# Side-chain mutations at the interface between a minibinder and a Uma2 family endonuclease

The target was a Uma2 family endonuclease from Planctomycetia.

Target sequence: MIDEALMTAEDYARIKYDLPEGGRWTELFAGRVVSLQPPDEMHGNIVLNLSKAMAATYQSNPQPLGMACFDVSILVRRNPDSLLSPAMSYFSNEMGFAPVDEIYTERKPRLVCEIASTNDRRKNIAERVLAYLGCGIEVVWVVDPFDKCCHVYQVDQRPYQLSEQETLDGGSVVADFRIPVANLFAEPSWWK

Starting minibinder sequence: MDIKKELKEFLEEQVKNGKMTEEEMIEILDELGIPSGNSGDPTVLIKFSDSILEYFLKKLKKKK

Predicted starting complex, target first:
């Protein structure tokens, strides 16, 4: 018998901690629970390099404009429901912030970053990008550790690719955020 | 459980045992968006989910 019952975000929230390993690396993808491999070493390096670059923006800016969240689950589609956990999401600081204290948030970040590290993360990247843009997220970055590049997607604009020699720029969405693409792939200093 | 507390306690123990400097610990905590507990009051606008914090805790325990 094929189980065709699709799970809502609310159903998922009810059972997440009963999933194997407490649902640590799971998502809800079009109503179905999907397990992902844990991050590999390069994925973790990229996360830390993104976080370091974000921290630099706060040190240079007396009025922080947003919050960067790492692996926070975001409701991006209903009927069927999808809860995706991008490697980084950037939220406006206009309202109080509590999505990290919940299993998922219905707030829409202005920007998300995917890291296309493992095959299961690469498998549906085009569909994930469409879901992010379709729910009102302004910018999607896809960092590709195999090709050592970053793809940038925006609503109603032609996507483009940044090579290692180019710079990832937060533009108006993430003020003062700039990182050479090659630096995303560098081993963070505290791993030495 | 409280992964942030566990991570902070692990790093403090490394400093106490001479396996890490206090400056190195503060840098790690800053990069993970965890307040160091100093007299400063940085409103950390960088937040890691428990999943990714646990991942890094495991990596740190293997390297240290």
């Amino acid at each position: 018998m094929i189980d065709e019952a699709l799970m809502t975000a609310e159903d998922y929230a009810r059972i997440k901690y009963d999933l194997p390993e407490g649902g640590r690396w799971t998502e809800l993808f079009a109503g179905r629970v999907v397990s992902l491999q844990p991050p590999d070493e390069m994925h973790g390096n990229i996360v830390l390099n993104l976080s370091k670059a974000m921290a630099a923006t706060y040190q240079s800016n007396p009025q922080p404009l947003g919050m960067a969240c790492f692996d926070v689950s975001i409701l991006v589609r209903r009927n069927p429901d999808s809860l995706l956990s991008p490697a980084m999401s950037y939220f406006s600081n206009e309202m109080g912030f509590a999505p990290v204290d919940e299993i998922y948030t219905e707030r829409k970040p202005r920007l998300v970053c995917e890291i296309a590290s493992t095959n299961d993360r690469r498998k549906n990247i085009a569909e994930r990008v469409l879901a992010y843009l379709g729910c009102g997220i302004e910018v999607v970055w896809v960092v590709d550790p195999f090709d050592k590049c970053c793809h940038v997607y925006q609503v109603d604009q032609r996507p483009y690719q940044l090579s290692e020699q180019e710079t990832l720029d937060g533009g108006s969405v993430v003020a003062d955020f700039r990182i050479p693409v090659a630096n995303l792939f560098a081993e963070p200093s505290w791993w030495k | 459980m409280d992964i942030k507390k566990e991570l902070k306690e692990f790093l403090e123990e490394q400093v106490k045992n001479g396996k890490m400097t206090e400056e190195e610990m503060i840098e790690i905590l800053d990069e993970l968006g965890i307040p160091s507990g100093n007299s400063g009051d940085p409103t950390v606008l960088i937040k890691f989910s428990d999943s990714i914090l646990e991942y890094f805790l495991k990596k740190l325990k293997k390297k240290k």

None of these binders was made or assayed; all structures and binding effects are computed predictions.

## The second helix and the binder strand

Carrying I26V/E27D, the binder was predicted to bind like the starting design. In its second helix, position 26 made no lasting target contact with either side chain, and shortening Glu27 removed only a glancing contact with target Ser189. Little appeared to be at stake, and neither mutation was kept.

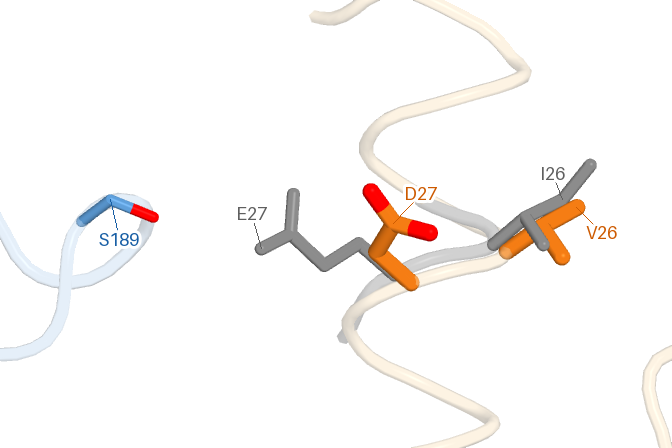
Binder mutations I26V/E27D and target Ser189, with old side chains in gray, new ones in orange and the target in blue. Each close-up shows one of several predicted models, with close polar atoms joined by dashes; the text goes by what most predictions agree on, which may be fewer bonds.

Predicted affinity after E27L/I46V/F48L/K63M stood far below that of the starting design. In the binder strand, Val46 lost the contact of Ile46 with target Tyr58, while Leu48 retained target Phe70 but no longer reached Val47 or Ser51. The backbone hydrogen bond between binder Ser49 and target Phe70 also disappeared. Met63 gave up packing against target Trp191, and Leu27 remained peripheral. Smaller strand side chains plausibly underfilled a hydrophobic surface, although the mutations could not be judged separately.

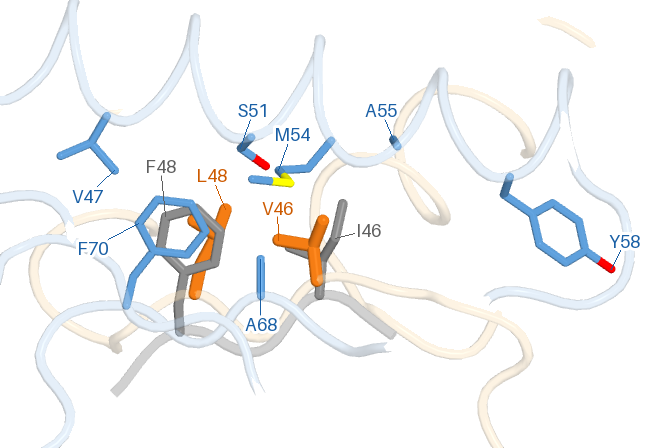
I46V/F48L beside target residues including Val47, Ser51, Tyr58 and Phe70.

I would call E27N/I46T a heavy loser in predicted binding against the starting design. Asn27 made no lasting contact. Thr46 still met target Phe70 but lost Ala55 and Tyr58, and binder Ile52 came away from Phe70. Threonine is branched like isoleucine but smaller and polar, which probably suited this nonpolar patch poorly.

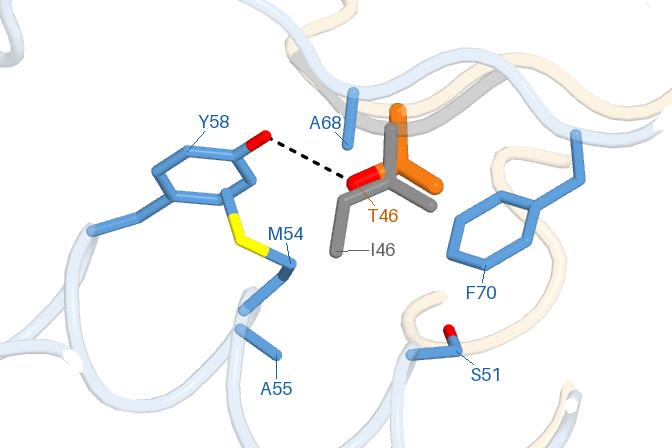
I46T with target Met54, Ala55, Tyr58 and Phe70.

In mutant L45V/Y55L, modelled binding was greatly diminished, and the starting design remained the best so far. Val45 kept its packing against target Tyr58 and Pro64 but lost a backbone hydrogen bond to Tyr58, and its neighbour Ile46 lost target Ala55 and Tyr58. In the third helix, Tyr55 had rested against target Pro39 and Gly44 and hydrogen-bonded to the Asp40 backbone; leucine, shorter and without a hydroxyl, only grazed them. Either site could have caused the decline.

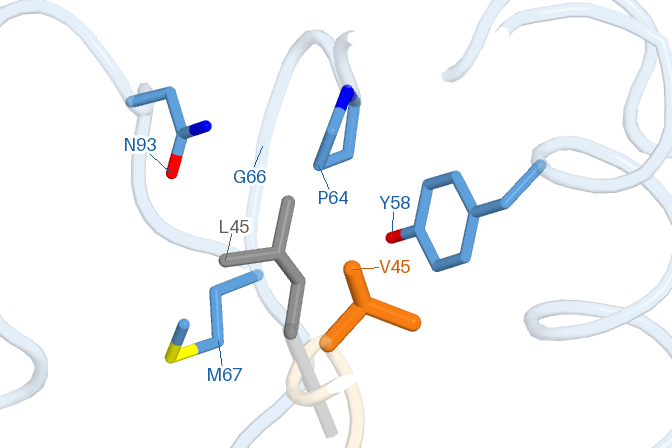
L45V near target Tyr58, Pro64, Gly66 and Met67.

## The third helix and the approach to the strand

The predicted binding outcome for S51N/I52M, relative to the starting design, was a gain. Asn51 preserved the contacts of serine with target Arg24 and Trp25. Met52 stayed against target Trp25 and Asp71 but exchanged Phe70 for Val47, while a hydrogen bond from binder Ser49 moved from the backbone of Asp71 to its side chain. Flexible, unbranched methionine may have fitted this site more easily, but neither mutation was isolated. Both were carried forward.

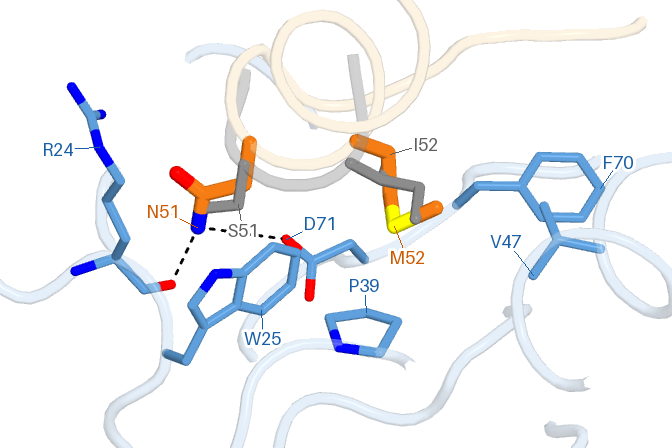
S51N/I52M among target Arg24, Trp25, Val47, Phe70 and Asp71.

With T43Y/K59L, the binder was expected to bind like the best design so far. Tyr43 found no stable partner. Leu59 lost the hydrogen bond to target Asn45 but packed against Glu41 as well as Trp191, and binder Lys63 gained a salt bridge to Glu41. These exchanges may have cancelled out, and the mutations were dropped.

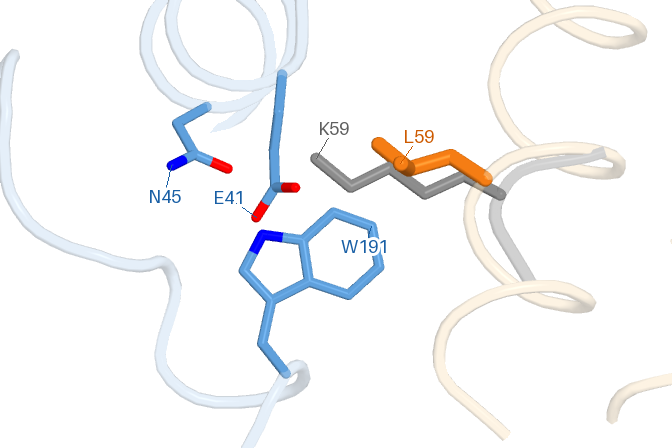
K59L with target Glu41, Asn45 and Trp191.

Computed affinity after L32E/L45F fell far below that of the best design so far. Phe45 made the same contacts as leucine, which offered no explanation. Glu32, however, lost the packing of Leu32 against target Trp190, and binder Ile28 and Glu31 lost that tryptophan too. A carboxylate probably disturbed the hydrophobic packing there, though a cost from the bulkier Phe45 could not be excluded.

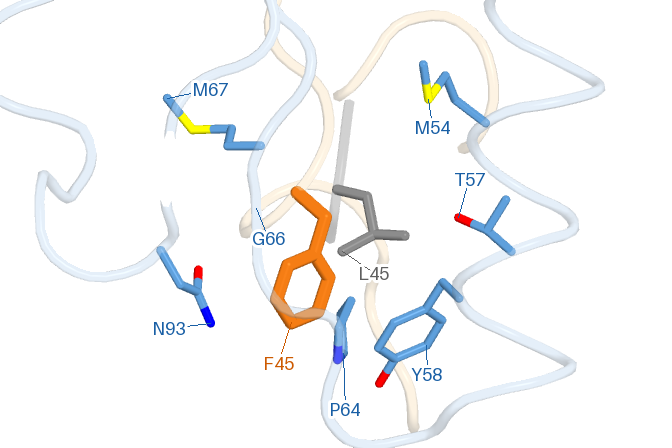
L45F near target Met54, Thr57, Tyr58 and Pro64.

I would count K47R/F48L a loser in predicted binding against the best design so far. Arg47 kept its backbone pairing with target Ala68 and Phe70 and added a salt bridge to Asp101. Leu48 again lost target Val47 and Ser51, and binder Ser49 again lost its backbone pairing with Phe70. This recurrence suggested that the phenylalanine ring both covered the target helix and helped seat the end of the strand.

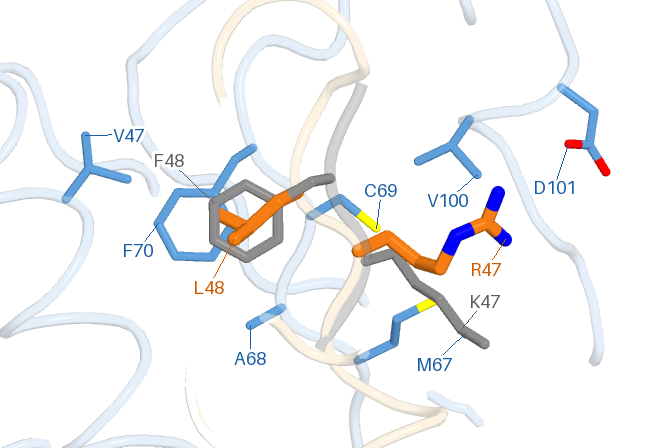
K47R/F48L with target Val47, Met67, Phe70 and Asp101.

In mutant E31T/K59Y, predicted binding was enhanced over the best design so far. Thr31 retained the backbone hydrogen bond to target Ser51 and replaced a hydrogen bond to Trp190 with packing against Leu48, Lys52 and Trp190. Tyr59 kept the contacts of lysine with target Asn45 and Trp191 and added Glu41, Gly44 and Leu48. Unlike the earlier leucine, tyrosine supplied a hydrogen bond along with a broad packing surface, which may have contributed. The pair was carried forward, with the credit unresolved.

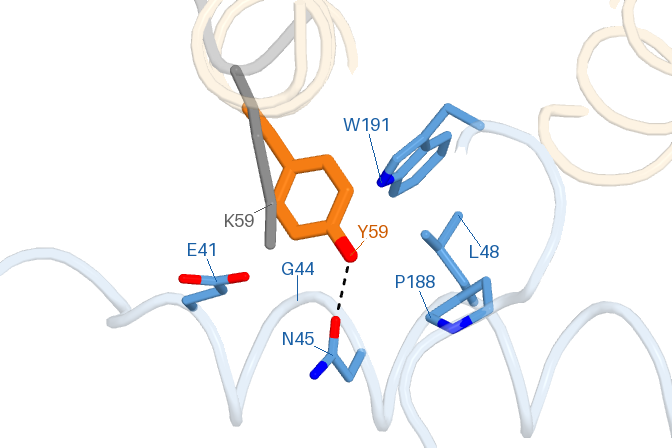
K59Y among target Glu41, Gly44, Asn45, Leu48 and Trp191.

## The helical faces and the adjoining strand

For L32I/E54H, the computed binding outcome against the best design so far was a wash. Leu32 by now only brushed target Leu48, as did isoleucine. His54 replaced a salt bridge to target Arg24 with packing, suggesting that this charge pair was dispensable. Neither mutation was retained.

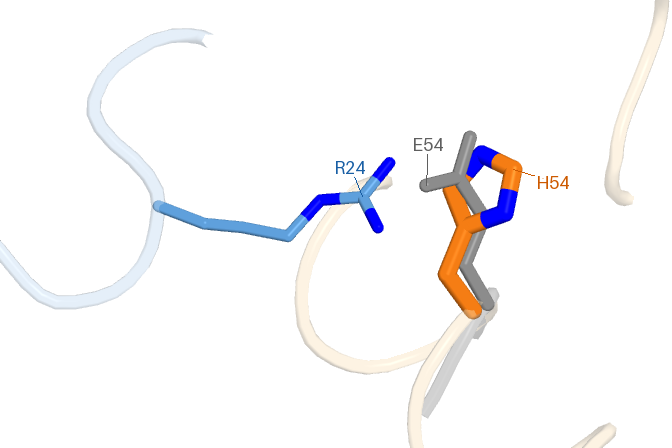
E54H beside target Arg24.

Carrying E27D/I28L/D30Y/F56M, the binder was predicted to bind better than the best design so far. Asp27 kept the salt bridge to target Lys52 and the contacts with Trp190 that Glu27 had by then acquired. Leu28 remained against target Trp190 and Trp191, and Met56 against Gly44, Val47 and Leu48. Of the mutated residues, only Tyr30 found a new partner, target Ala55, where aspartate had made no lasting contact. A ring covering this small nonpolar side chain was a plausible source of the gain, although subtler changes in fit could also have mattered. All four mutations were carried forward.

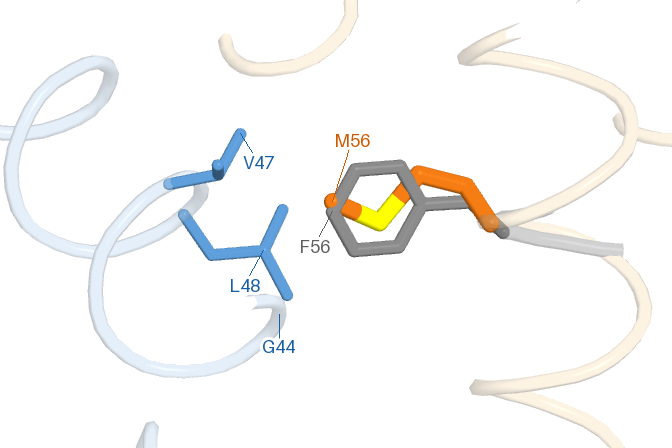
F56M against target Gly44, Val47 and Leu48.

Modelled affinity after I46G/L60M stood far below that of the best design so far. Met60 packed more closely against target Trp191, but Gly46 had no side chain with which to engage Met54, Ala55 and Phe70. Binder Val44 and Leu45 both lost target Pro64, and Leu45 lost its backbone pairing with Ala68. Glycine probably left a cavity and loosened the strand, consistent with the earlier valine and threonine designs.

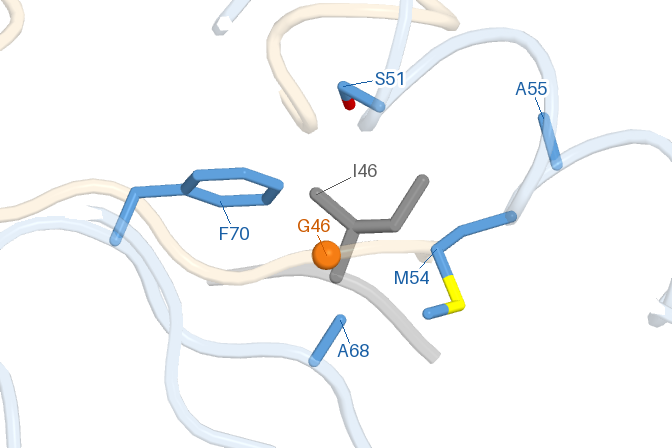
I46G with target Met54, Ala55, Ala68 and Phe70.

I would call Y30W/E54L neutral for predicted binding, and the best design so far was unchanged. Trp30 lay against target Tyr58 instead of Ala55, suggesting that either aromatic residue could find a surface on this helix. Leu54 packed against target Arg24, like the earlier histidine, without evident benefit.

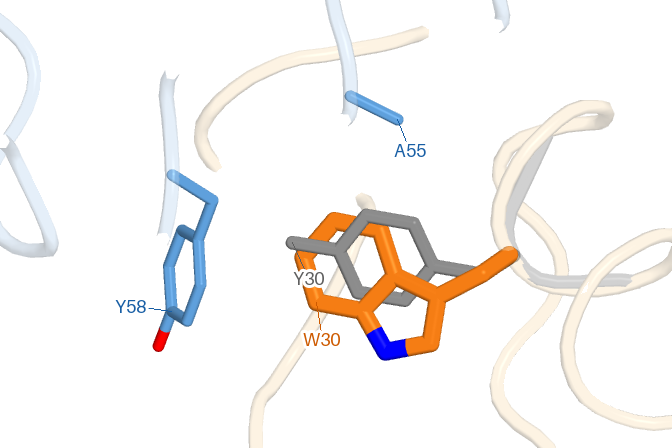
Y30W beside target Ala55 and Tyr58.

## The strand, the loops and the target's tryptophans

In mutant K47W/L60R, computed binding was sharply diminished relative to the best design so far. Trp47 kept its backbone pairing but exchanged target Phe97 for Cys69 and Val72, while Arg60 lay against Trp191. The binder as a whole shifted: its Leu7 and Gln14 met the target tryptophans, while its Glu24, Asp27 and Tyr30 lost contacts with Trp190, Lys52 and Ala55, respectively. Accommodating either larger side chain may have displaced the second helix.

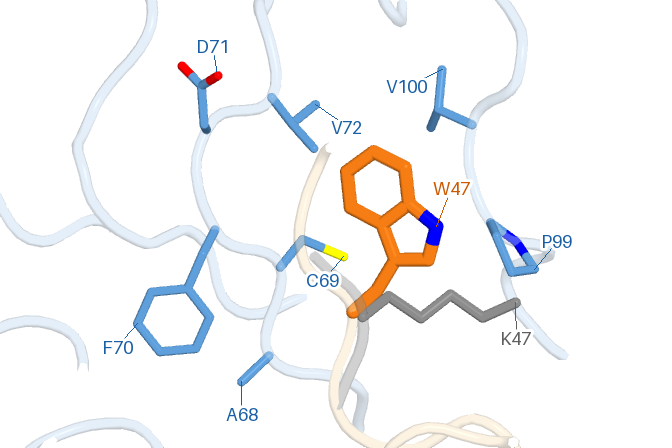
K47W among target Cys69, Phe70, Val72 and Val100.

The predicted outcome for V44L/L45H/N51Q/K63H, set against the best design so far, was a wash. Leu44 lost target Pro64, but His45 retained Tyr58, Pro64 and the backbone pairing with Ala68. Gln51 stayed in contact with target Arg24, Trp25 and Asp71. His63 gave up salt bridges to target Glu41 and Glu187 but hydrogen-bonded to Glu41. These positions seemed tolerant when their main contacts survived, and none of the mutations was kept.

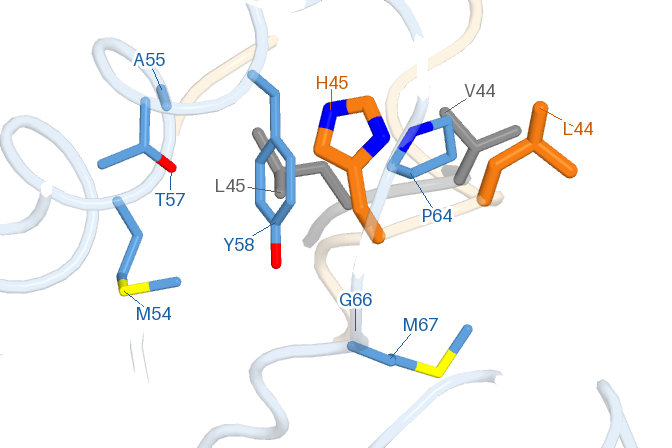
V44L/L45H near target Tyr58, Pro64, Gly66 and Met67.

With L28E/K47E, the binder was expected to bind worse than the best design so far. Glu28 hydrogen-bonded to target Trp190 but lost Trp191, and binder Asp27 lost its salt bridge to Lys52. Glu47 kept its backbone pairing but lost target Phe97. A charge beside the tryptophans, or repulsion between Glu47 and nearby target Asp101, could have been responsible.

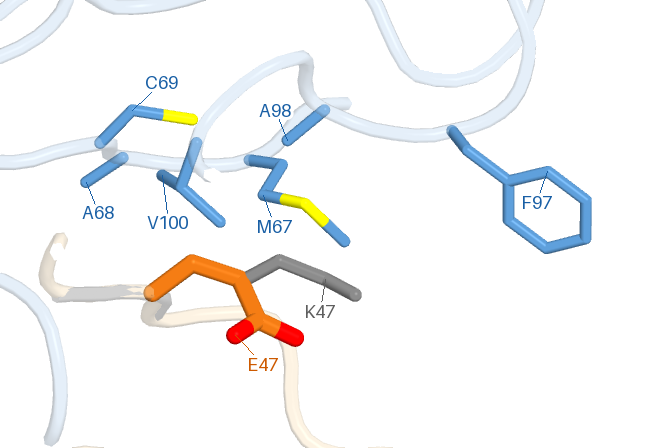
K47E with target Met67, Phe97 and Val100.

Predicted affinity after K19L/Y30D lay below that of the best design so far. Leu19, in a binder loop, gained a backbone hydrogen bond with target Lys192. Restoring Asp30, however, removed the packing against target Ala55, and binder Asn51 lost hydrogen bonds to Arg24. The result supported a contribution from an aromatic residue at position 30, without isolating it.

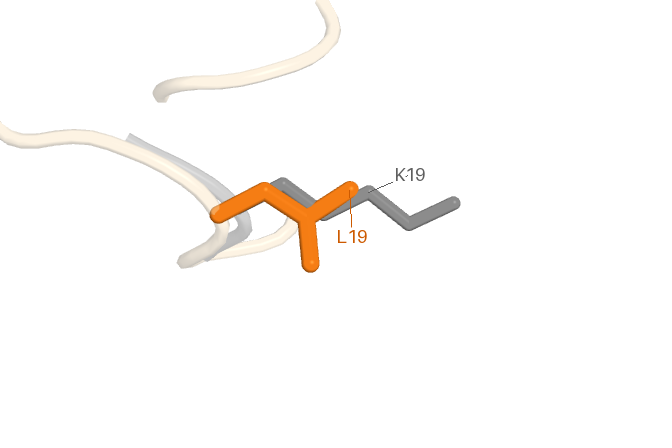
K19L, with no target residue near enough to be drawn.

## Requirements of the target surface

The best design overall combined S51N/I52M, E31T/K59Y and E27D/I28L/D30Y/F56M, and was predicted to bind far better than the starting design.

Final sequence: MDIKKELKEFLEEQVKNGKMTEEEMIDLLYTLGIPSGNSGDPTVLIKFSDNMLEYMLKYLKKKK

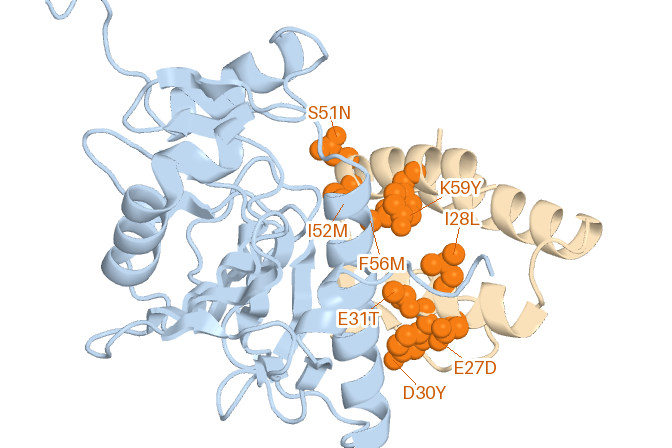
The final complex, with the target in pale blue, the binder in pale orange and side chains that differ from the start as orange spheres.

The final interface was modelled with confidence, but because mutations always came in groups, preferences at single positions remained inferences. The predictions favored a binder strand paired with the backbone of target Ala68 and Phe70 and anchored by large hydrophobic side chains: Ile46 against target Met54, Ala55 and Phe70, and Phe48 against Val47, Ser51 and Phe70. Between these anchors, they favored retaining Lys47.

In the binder's third helix, they favored Tyr55 and Tyr59, which combined packing around target Gly44 with hydrogen bonds, flexible methionines at 52 and 56 over target Val47, and an amide at 51 beside target Arg24 and Asp71. In the second helix, they favored an aliphatic residue at 28 against target Trp190 and Trp191, an acid at 27 and a compact threonine at 31 near target Lys52, and an aromatic residue at 30. Binder positions 26, 43 and 54 appeared permissive.

The predictions disfavored designs that shrank binder Ile46, Phe48 or Tyr55, placed acids at 28, 30, 32 or 47, or combined tryptophan at 47 with arginine at 60.